The starting design is a 91-residue minibinder that lays two of its helices against a largely helical face of the aminotransferase protein U homolog (nitrogen fixation protein NifU) from Metamycoplasma. All structures and effects described here are computed predictions, not measurements.

Target sequence: MNFYSNIEKQRIIFDAYENPKFKIKNDEDFKKTDKTLFEHSNVCVDDIKLNFLFDEKNTLKKVEYCAKGCSIFLSSVELMIQQILNKNKLEINEILNEYKTMIDTSTISQRGGEILGKLVVYQNVRVHLNRLECASIIFRLIKKAVSNE

Starting design: GRREYRKLERLLKRVYRDVKRDMKRKGKISKKNREGLFQIMLQLNRVAEGGSRKLKRKAKRKVRRMVRRLKKLFPEQKHKLDLIFYAVDLV

Structure prediction before any mutation:
Amino acid sequence: MNFYSNIEKQRIIFDAYENPKFKIKNDEDFKKTDKTLFEHSNVCVDDIKLNFLFDEKNTLKKVEYCAKGCSIFLSSVELMIQQILNKNKLEINEILNEYKTMIDTSTISQRGGEILGKLVVYQNVRVHLNRLECASIIFRLIKKAVSNE
Amino acid sequence: GRREYRKLERLLKRVYRDVKRDMKRKGKISKKNREGLFQIMLQLNRVAEGGSRKLKRKAKRKVRRMVRRLKKLFPEQKHKLDLIFYAVDLV
């Protein structure tokens, strides 16, 4: 099932990589707190730290991150944040479940495509195990964010 | 078709030279030449839409070869260049 043309998918990924909205570019500008989350991949040598804020209704209101690594990793971080921002934890978990199914199986239902939005561009990362790992990092990070009280 | 493939070859040649020059002189790919890399993707999609499966595979190999040459010359730019490999695989 194809939700975007090839050129649309390519533009989505290039834009997320080149024009991130939530990325703090310089490490010294990122302010760690006791709630800051971290993820690392030994396979891709990818690193991320992320700050987030849920409001009293469990709606994600703010996210910022500082990261370095491969382009699949960096673009997937940006696109995931764009998809989950202003969503509550239940909606975010639904997105995470569909995302995990998609990257593990290369399949997306019609409903899954509606839930995932632009994230469908990573449908086939499992064909290359390094790409699968790079795309998996943001899943693990956001899973931690929604699991924390 | 073959007409669109010949356009792709000319575009690849021009963009490769311009990107190589940018990386040698500036250590990075200019905005103009990033647009050139995207124009290669547009032209690759045109070849894929109008050409045989064989011609599509040939076009994809040609783009990948250009990217591999750039990666060998400029390993510090590998992440941006690897994104192009992923983009080609979408076709």

From binder helix 2, Phe38, Met41 and Leu42 cover a target patch formed by Ile7, Gln10, Arg11 and Phe14. From helix 4, Leu83 rests among the target's Ile13, Phe14, Tyr17 and Ser71, with binder Tyr86, Ala87 and Leu90 extending the contact. Binder Arg34 and Lys80 form salt bridges to target Glu18, and binder Asp89 to target Arg131. Each trial modifies the working design, the best variant so far.

## Trial 1: L90Q

Binder Leu90 lies against target Lys9 and Gln10. With L90Q, predicted binding falls sharply. The glutamine only grazes target Asn6 and Asn124, and packing on target Ile7 and Phe14 thins elsewhere. In this setting, leucine's nonpolar contact probably helps seat the binder.

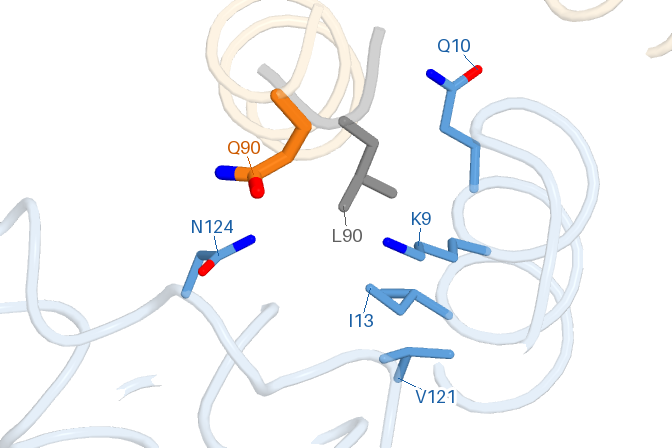
L90Q near target Lys9, Gln10 and Asn124, with the old side chain gray, the new one orange and target residues blue. Each close-up shows one of several predicted models, with close polar atoms joined by dashes; the text counts only contacts that most of the models share.

## Trial 2: Y86F

Consider Y86F, where the binder's tyrosine nestles among target Ile13, Ile72, Val125 and Arg131 and hydrogen-bonds to the Val121 backbone. Modelled affinity is about the same, and tyrosine stays. Phenylalanine keeps the packing without the bond, suggesting that the ring matters more than its hydroxyl.

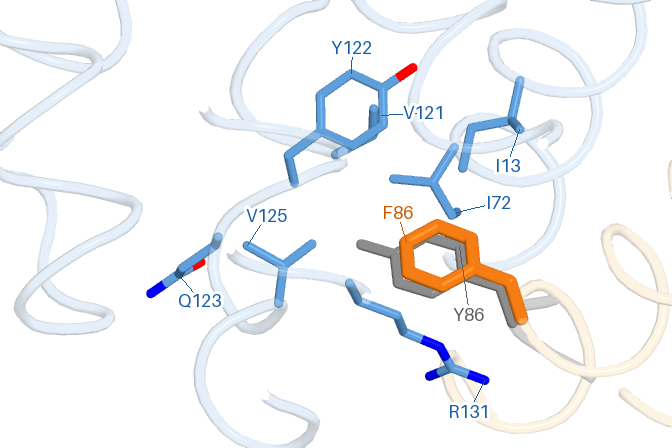
Y86F among target Ile13, Ile72, Val121, Val125 and Arg131.

## Trial 3: K80T/Y86T

Threonines replace that ring and binder Lys80, which touches target Tyr17 and pairs with Glu18. The prediction is a large loss of binding, with no reliable placement of the binder. Threonine is probably too small to substitute for the ring, though the replacements are not separated.

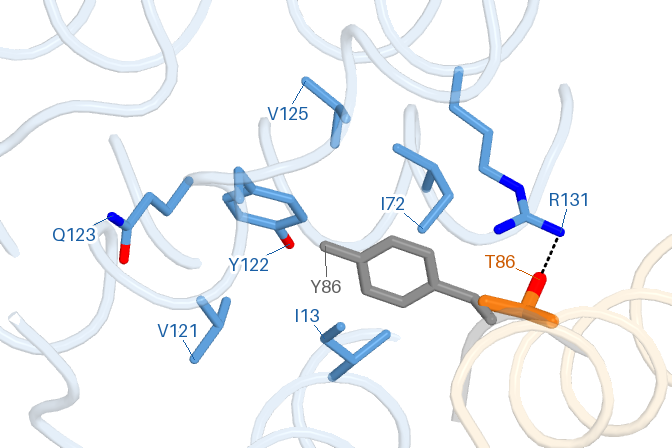
Y86T among target Ile13, Ile72, Val125 and Arg131.

## Trial 4: M41Q/D82A

Binder Met41 covers target Gln10 and Phe14, while binder Asp82 just brushes target Ser71. M41Q/D82A sends computed binding far down, and the bound arrangement becomes uncertain. A polar amide may suit the Phe14 surface poorly, but losing the aspartate could also contribute.

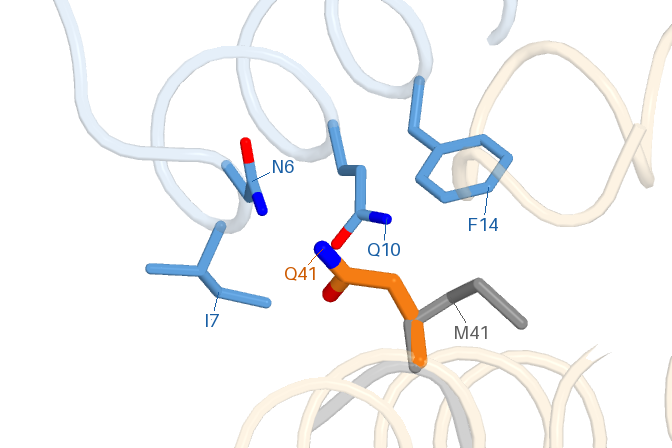
M41Q, overlaid on the earlier design's pose, near target Gln10 and Phe14.

## Trial 5: D82T/Y86M

This pair alters the binder's peripheral Asp82, beside target Ser71, and its well-packed Tyr86. Relative to the working design, expected affinity is greatly lowered, and no dependable complex emerges. Flexible methionine may be a poor substitute for a flat ring, although the threonine's share is unknown.

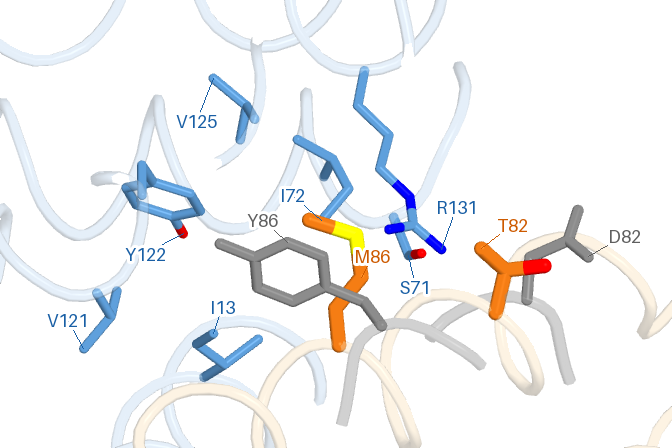
D82T/Y86M, overlaid on the earlier design's pose, near target Ile13, Ser71, Ile72 and Val125.

## Trial 6: Y86F/L90Q

Two earlier replacements are combined, at the binder ring facing target Ile72 and the leucine facing target Lys9 and Gln10. The prediction is much weaker binding. The ring keeps its packing, but Gln90 scarcely reaches the target, and binder Ala87 loses its backbone hydrogen bond with target Gln10. The single replacements point to L90Q as the cause.

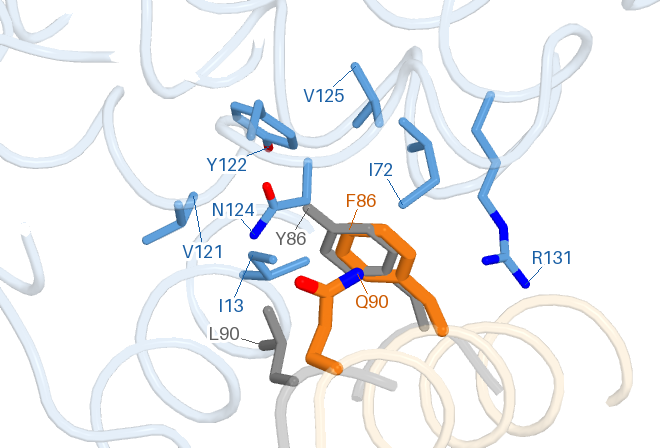
Y86F/L90Q with target Ile13, Ile72, Asn124, Val125 and Arg131.

## Trial 7: L42V/D89E

Binder Leu42 touches target Ile7, and binder Asp89 pairs with target Arg131. With L42V/D89E, modelled binding drops steeply. The binder's position is too uncertain for contacts to explain why. Both replacements preserve chemical character while changing reach, so geometry may be at issue.

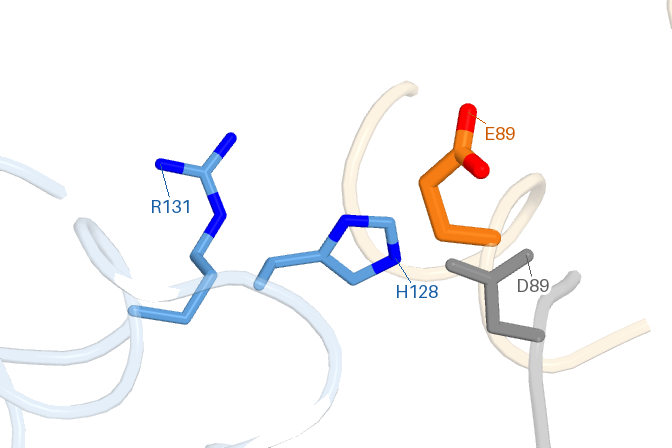
D89E beside target His128 and Arg131.

## Trial 8: F38W

Consider F38W, which enlarges the binder ring lying across target Ile7, Arg11 and Phe14. Predicted affinity is essentially unchanged, and phenylalanine is retained. Tryptophan also reaches target Gln10, while binder Met41 loses touch with target Phe14, so gain and loss may cancel.

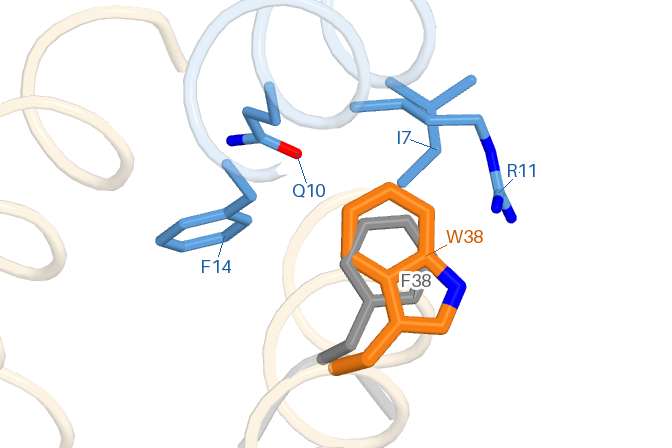
F38W against target Ile7, Gln10, Arg11 and Phe14.

## Trial 9: F38W/L90F

The same enlargement now accompanies replacement of binder Leu90, the neighbour of target Lys9 and Gln10. Binding is predicted to be much reduced, and no trustworthy pose is found. Since F38W alone is tolerated, a rigid ring at position 90 probably fits badly, at least alongside tryptophan.

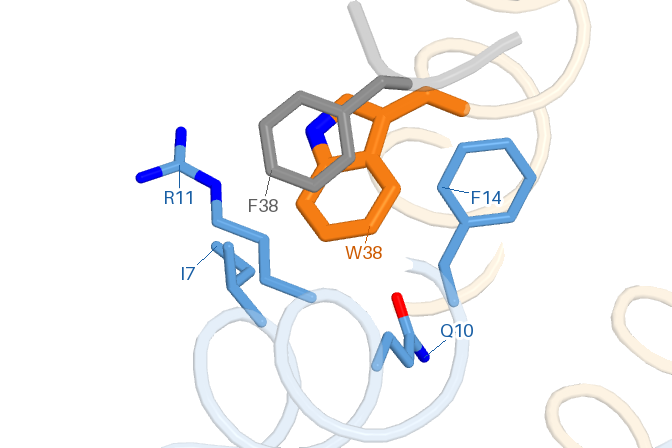
F38W near target Ile7, Gln10, Arg11 and Phe14.

## Trial 10: K80L

Binder Lys80 leans on target Tyr17 and makes a salt bridge to Glu18. With K80L, computed binding goes up, and this becomes the working design. Leucine gives up the salt bridge but keeps the tyrosine contact. A nonpolar side chain plausibly suits that aromatic surface, while an exposed charge pair often contributes little.

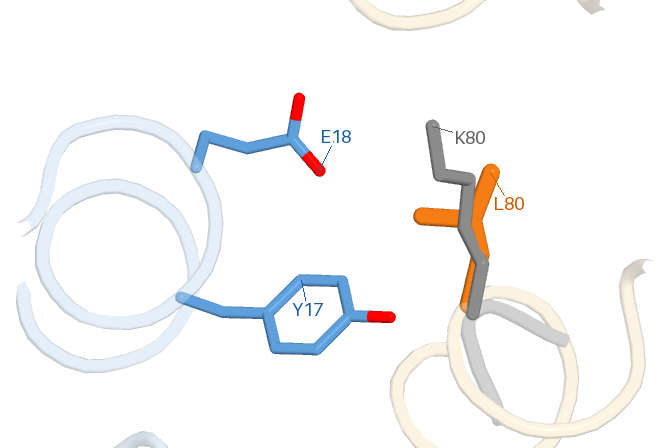
K80L beside target Tyr17 and Glu18.

## Trial 11: L80I/F85Y

Binder Leu80 now rests on target Tyr17, and binder Phe85 skims target Arg131. Under L80I/F85Y, expected affinity is lowered. Both new residues keep those contacts, but binder Met41 parts from target Gln10, and binder Tyr86 from target Val125. Isoleucine's branch near the backbone may shift the helix, though F85Y cannot be excluded.

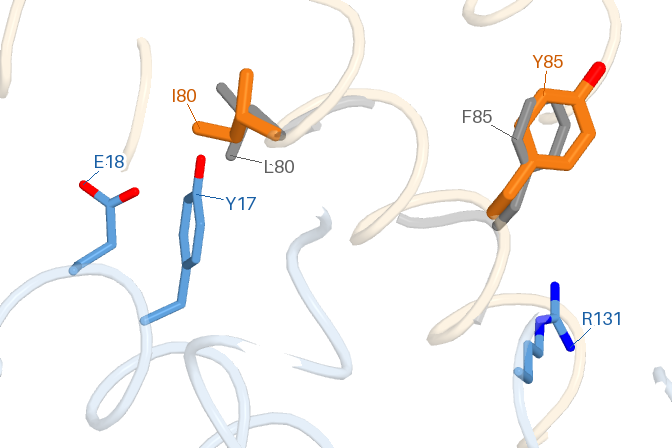
L80I/F85Y with target Tyr17, Glu18 and Arg131.

## Trial 12: A87I

A87I enlarges a binder alanine that touches target Gln10 and shares a backbone hydrogen bond with it. The prediction is reduced binding. Isoleucine reaches target Phe14, but the hydrogen bond disappears, as does neighbouring packing on target Lys9, Gln10 and Ile13. Bulk close to the backbone probably crowds the site, outweighing a new hydrogen bond from binder Lys31 to target Asn19.

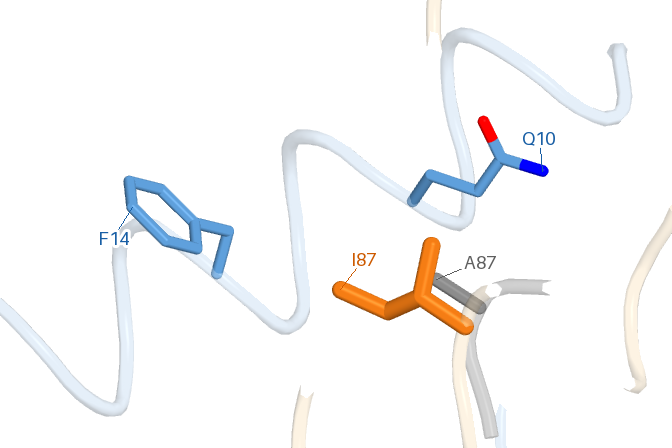
A87I against target Gln10 and Phe14.

## Trial 13: H79D/Y86F

Binder His79 contacts the target's Gly69 and Cys70 loop and hydrogen-bonds with Gly69 and Ser71, while binder Tyr86 bonds to the target Val121 backbone. H79D/Y86F leaves predicted binding roughly flat and is not carried forward. Aspartate keeps only the backbone bond with Ser71, and phenylalanine keeps the ring's packing. Neither the histidine ring nor the tyrosine hydroxyl appears essential.

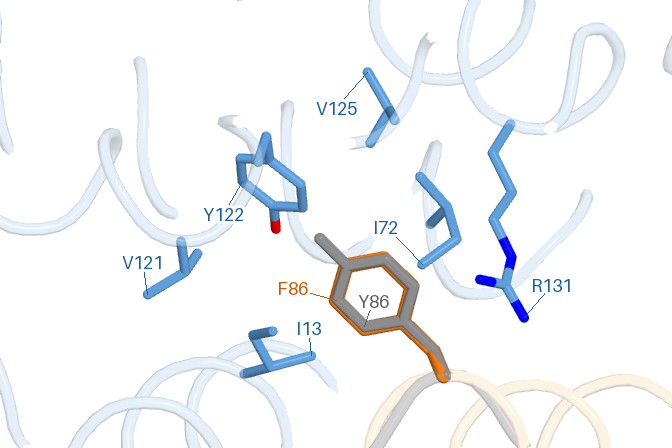
Y86F with target Ile13, Ile72, Val121, Val125 and Arg131.

## Trial 14: M41I/L42V

Consider M41I/L42V, at binder positions touching target Gln10 and Ile7 respectively. Modelled affinity is raised, and both replacements join the working design. Each keeps its partner, and binder Leu90 loses target Lys9, so the contacts do not explain the gain. Valine's acceptance here casts suspicion on D89E in trial 7, although the backgrounds differ.

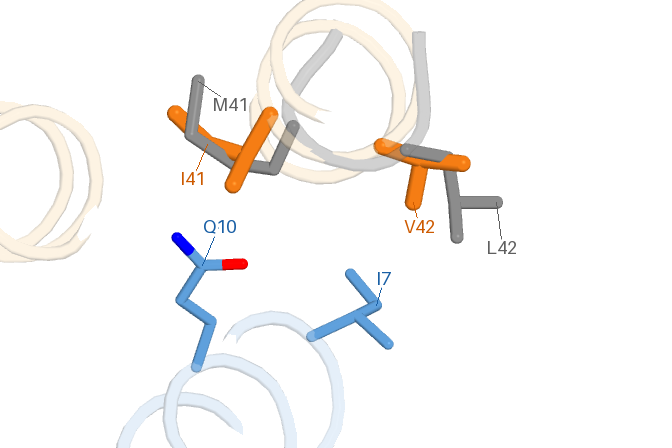
M41I/L42V against target Ile7 and Gln10.

## Trial 15: D18K/L90Q

Binder Asp18, on helix 1, has no lasting target contact, while binder Leu90 touches target Gln10 and makes a backbone hydrogen bond with Asn6. The pair is predicted to do little to binding and is not kept. Lys18 has no steady partner either, and Gln90 retains only the backbone bond. The contacts leave unclear why glutamine is now tolerated; the intervening replacements or the altered charge may compensate.

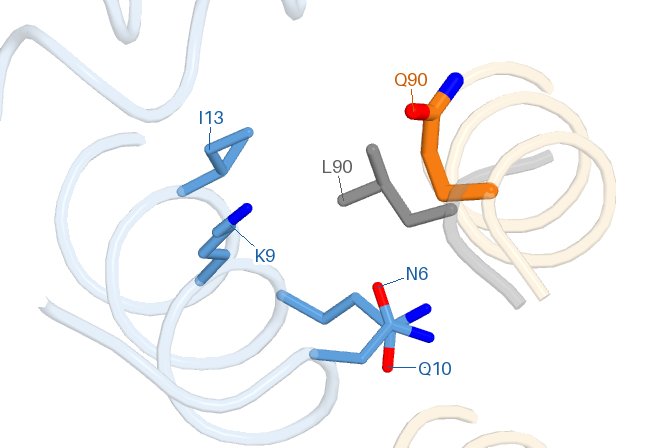
L90Q near target Asn6, Lys9, Gln10 and Ile13.

## Trial 16: V42L/N45S

Binder Val42 meets target Ile7, and binder Asn45 hydrogen-bonds to target Gln10. With V42L/N45S, computed binding is far below that of the working design. Both new residues touch Ile7, but Gln10 loses the hydrogen bond and its contact with binder Ile41. Since leucine serves at position 42 in earlier designs, serine's shorter reach is the likelier cause.

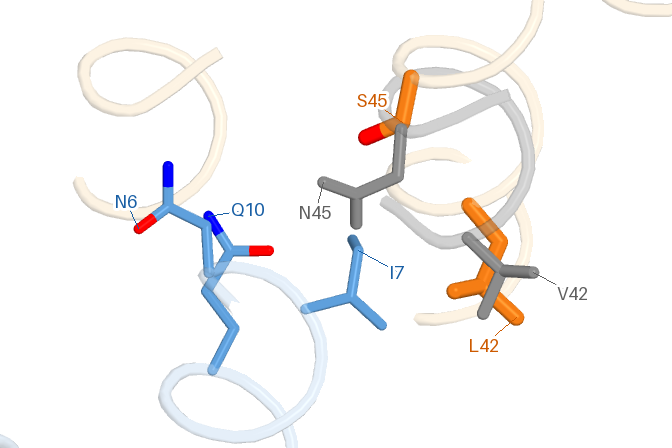
V42L/N45S beside target Asn6, Ile7 and Gln10.

## Trial 17: A87L/L90M

Binder Ala87 and Leu90 both lie against target Gln10. Under A87L/L90M, expected affinity is raised, and the pair enters the working design. Leu87 reaches target Phe14 while preserving the backbone bond that isoleucine loses, perhaps because leucine branches farther out. Met90 spreads over target Lys9, Gln10 and Ile13, and binder Asn45 gains a hydrogen bond to target Asn6. This coverage apparently outweighs packing lost elsewhere on target Ile7 and Ile13, though neither replacement can be credited alone.

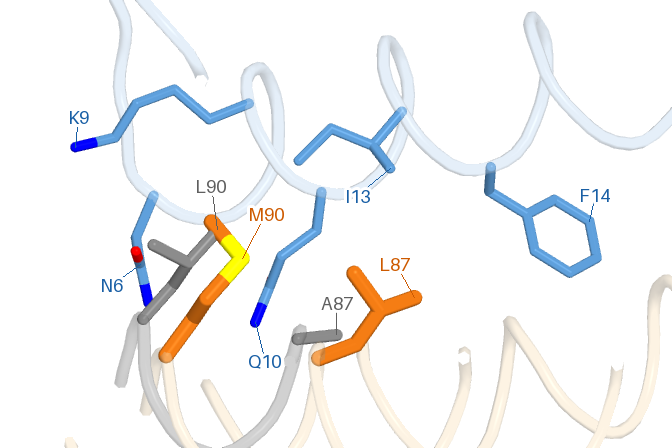
A87L/L90M with target Asn6, Lys9, Gln10, Ile13 and Phe14.

## Trial 18: F38Y/L80V

Binder Phe38 covers target Gln10, Arg11 and Phe14, and binder Leu80 covers target Tyr17. The prediction for F38Y/L80V is reduced binding. Both keep their partners and add hydrogen bonds, to Arg11 and Tyr17 respectively, but binder Asn45 loses its bond to target Asn6, and binder Tyr86 exchanges target His128 for Ile13. As in trial 11, early branching at position 80 may be unfavorable, though neither trial isolates it.

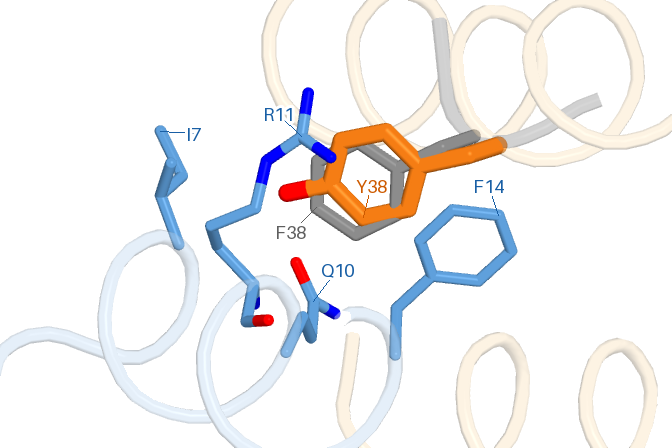
F38Y against target Ile7, Gln10, Arg11 and Phe14.

## The resulting design

The best design overall is that of trial 17. It carries M41I/L42V/K80L/A87L/L90M, has a confidently modelled interface, and is predicted to bind far better than the start.

Final sequence: GRREYRKLERLLKRVYRDVKRDMKRKGKISKKNREGLFQIIVQLNRVAEGGSRKLKRKAKRKVRRMVRRLKKLFPEQKHLLDLIFYLVDMV

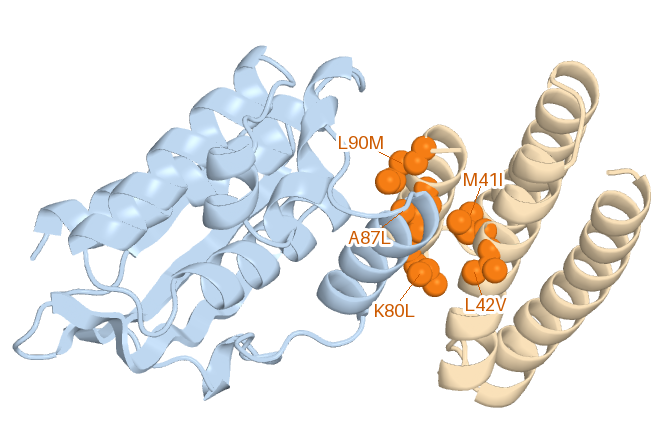
The whole final complex, with the target pale blue, the binder pale orange and side chains that differ from the start as orange spheres.

## What the target wants

The predictions favor nonpolar side chains around the target's Gln10, Phe14 and Tyr17, together with hydrogen bonds to Gln10. On binder helix 2, this means an aromatic ring at 38, isoleucine and valine together at 41 and 42, and asparagine at 45. On helix 4, it means leucine at 80, the retained Leu83, tyrosine or phenylalanine at 86, and leucine at 87 paired with methionine at 90.

The predictions disfavor isoleucine at binder position 87 and, depending on the background, glutamine at 90. Paired replacements also argue, less firmly, against removing the ring at 86, shortening Asn45, or placing glutamine at 41, glutamate at 89, phenylalanine at 90 or a side chain branched near the backbone at 80.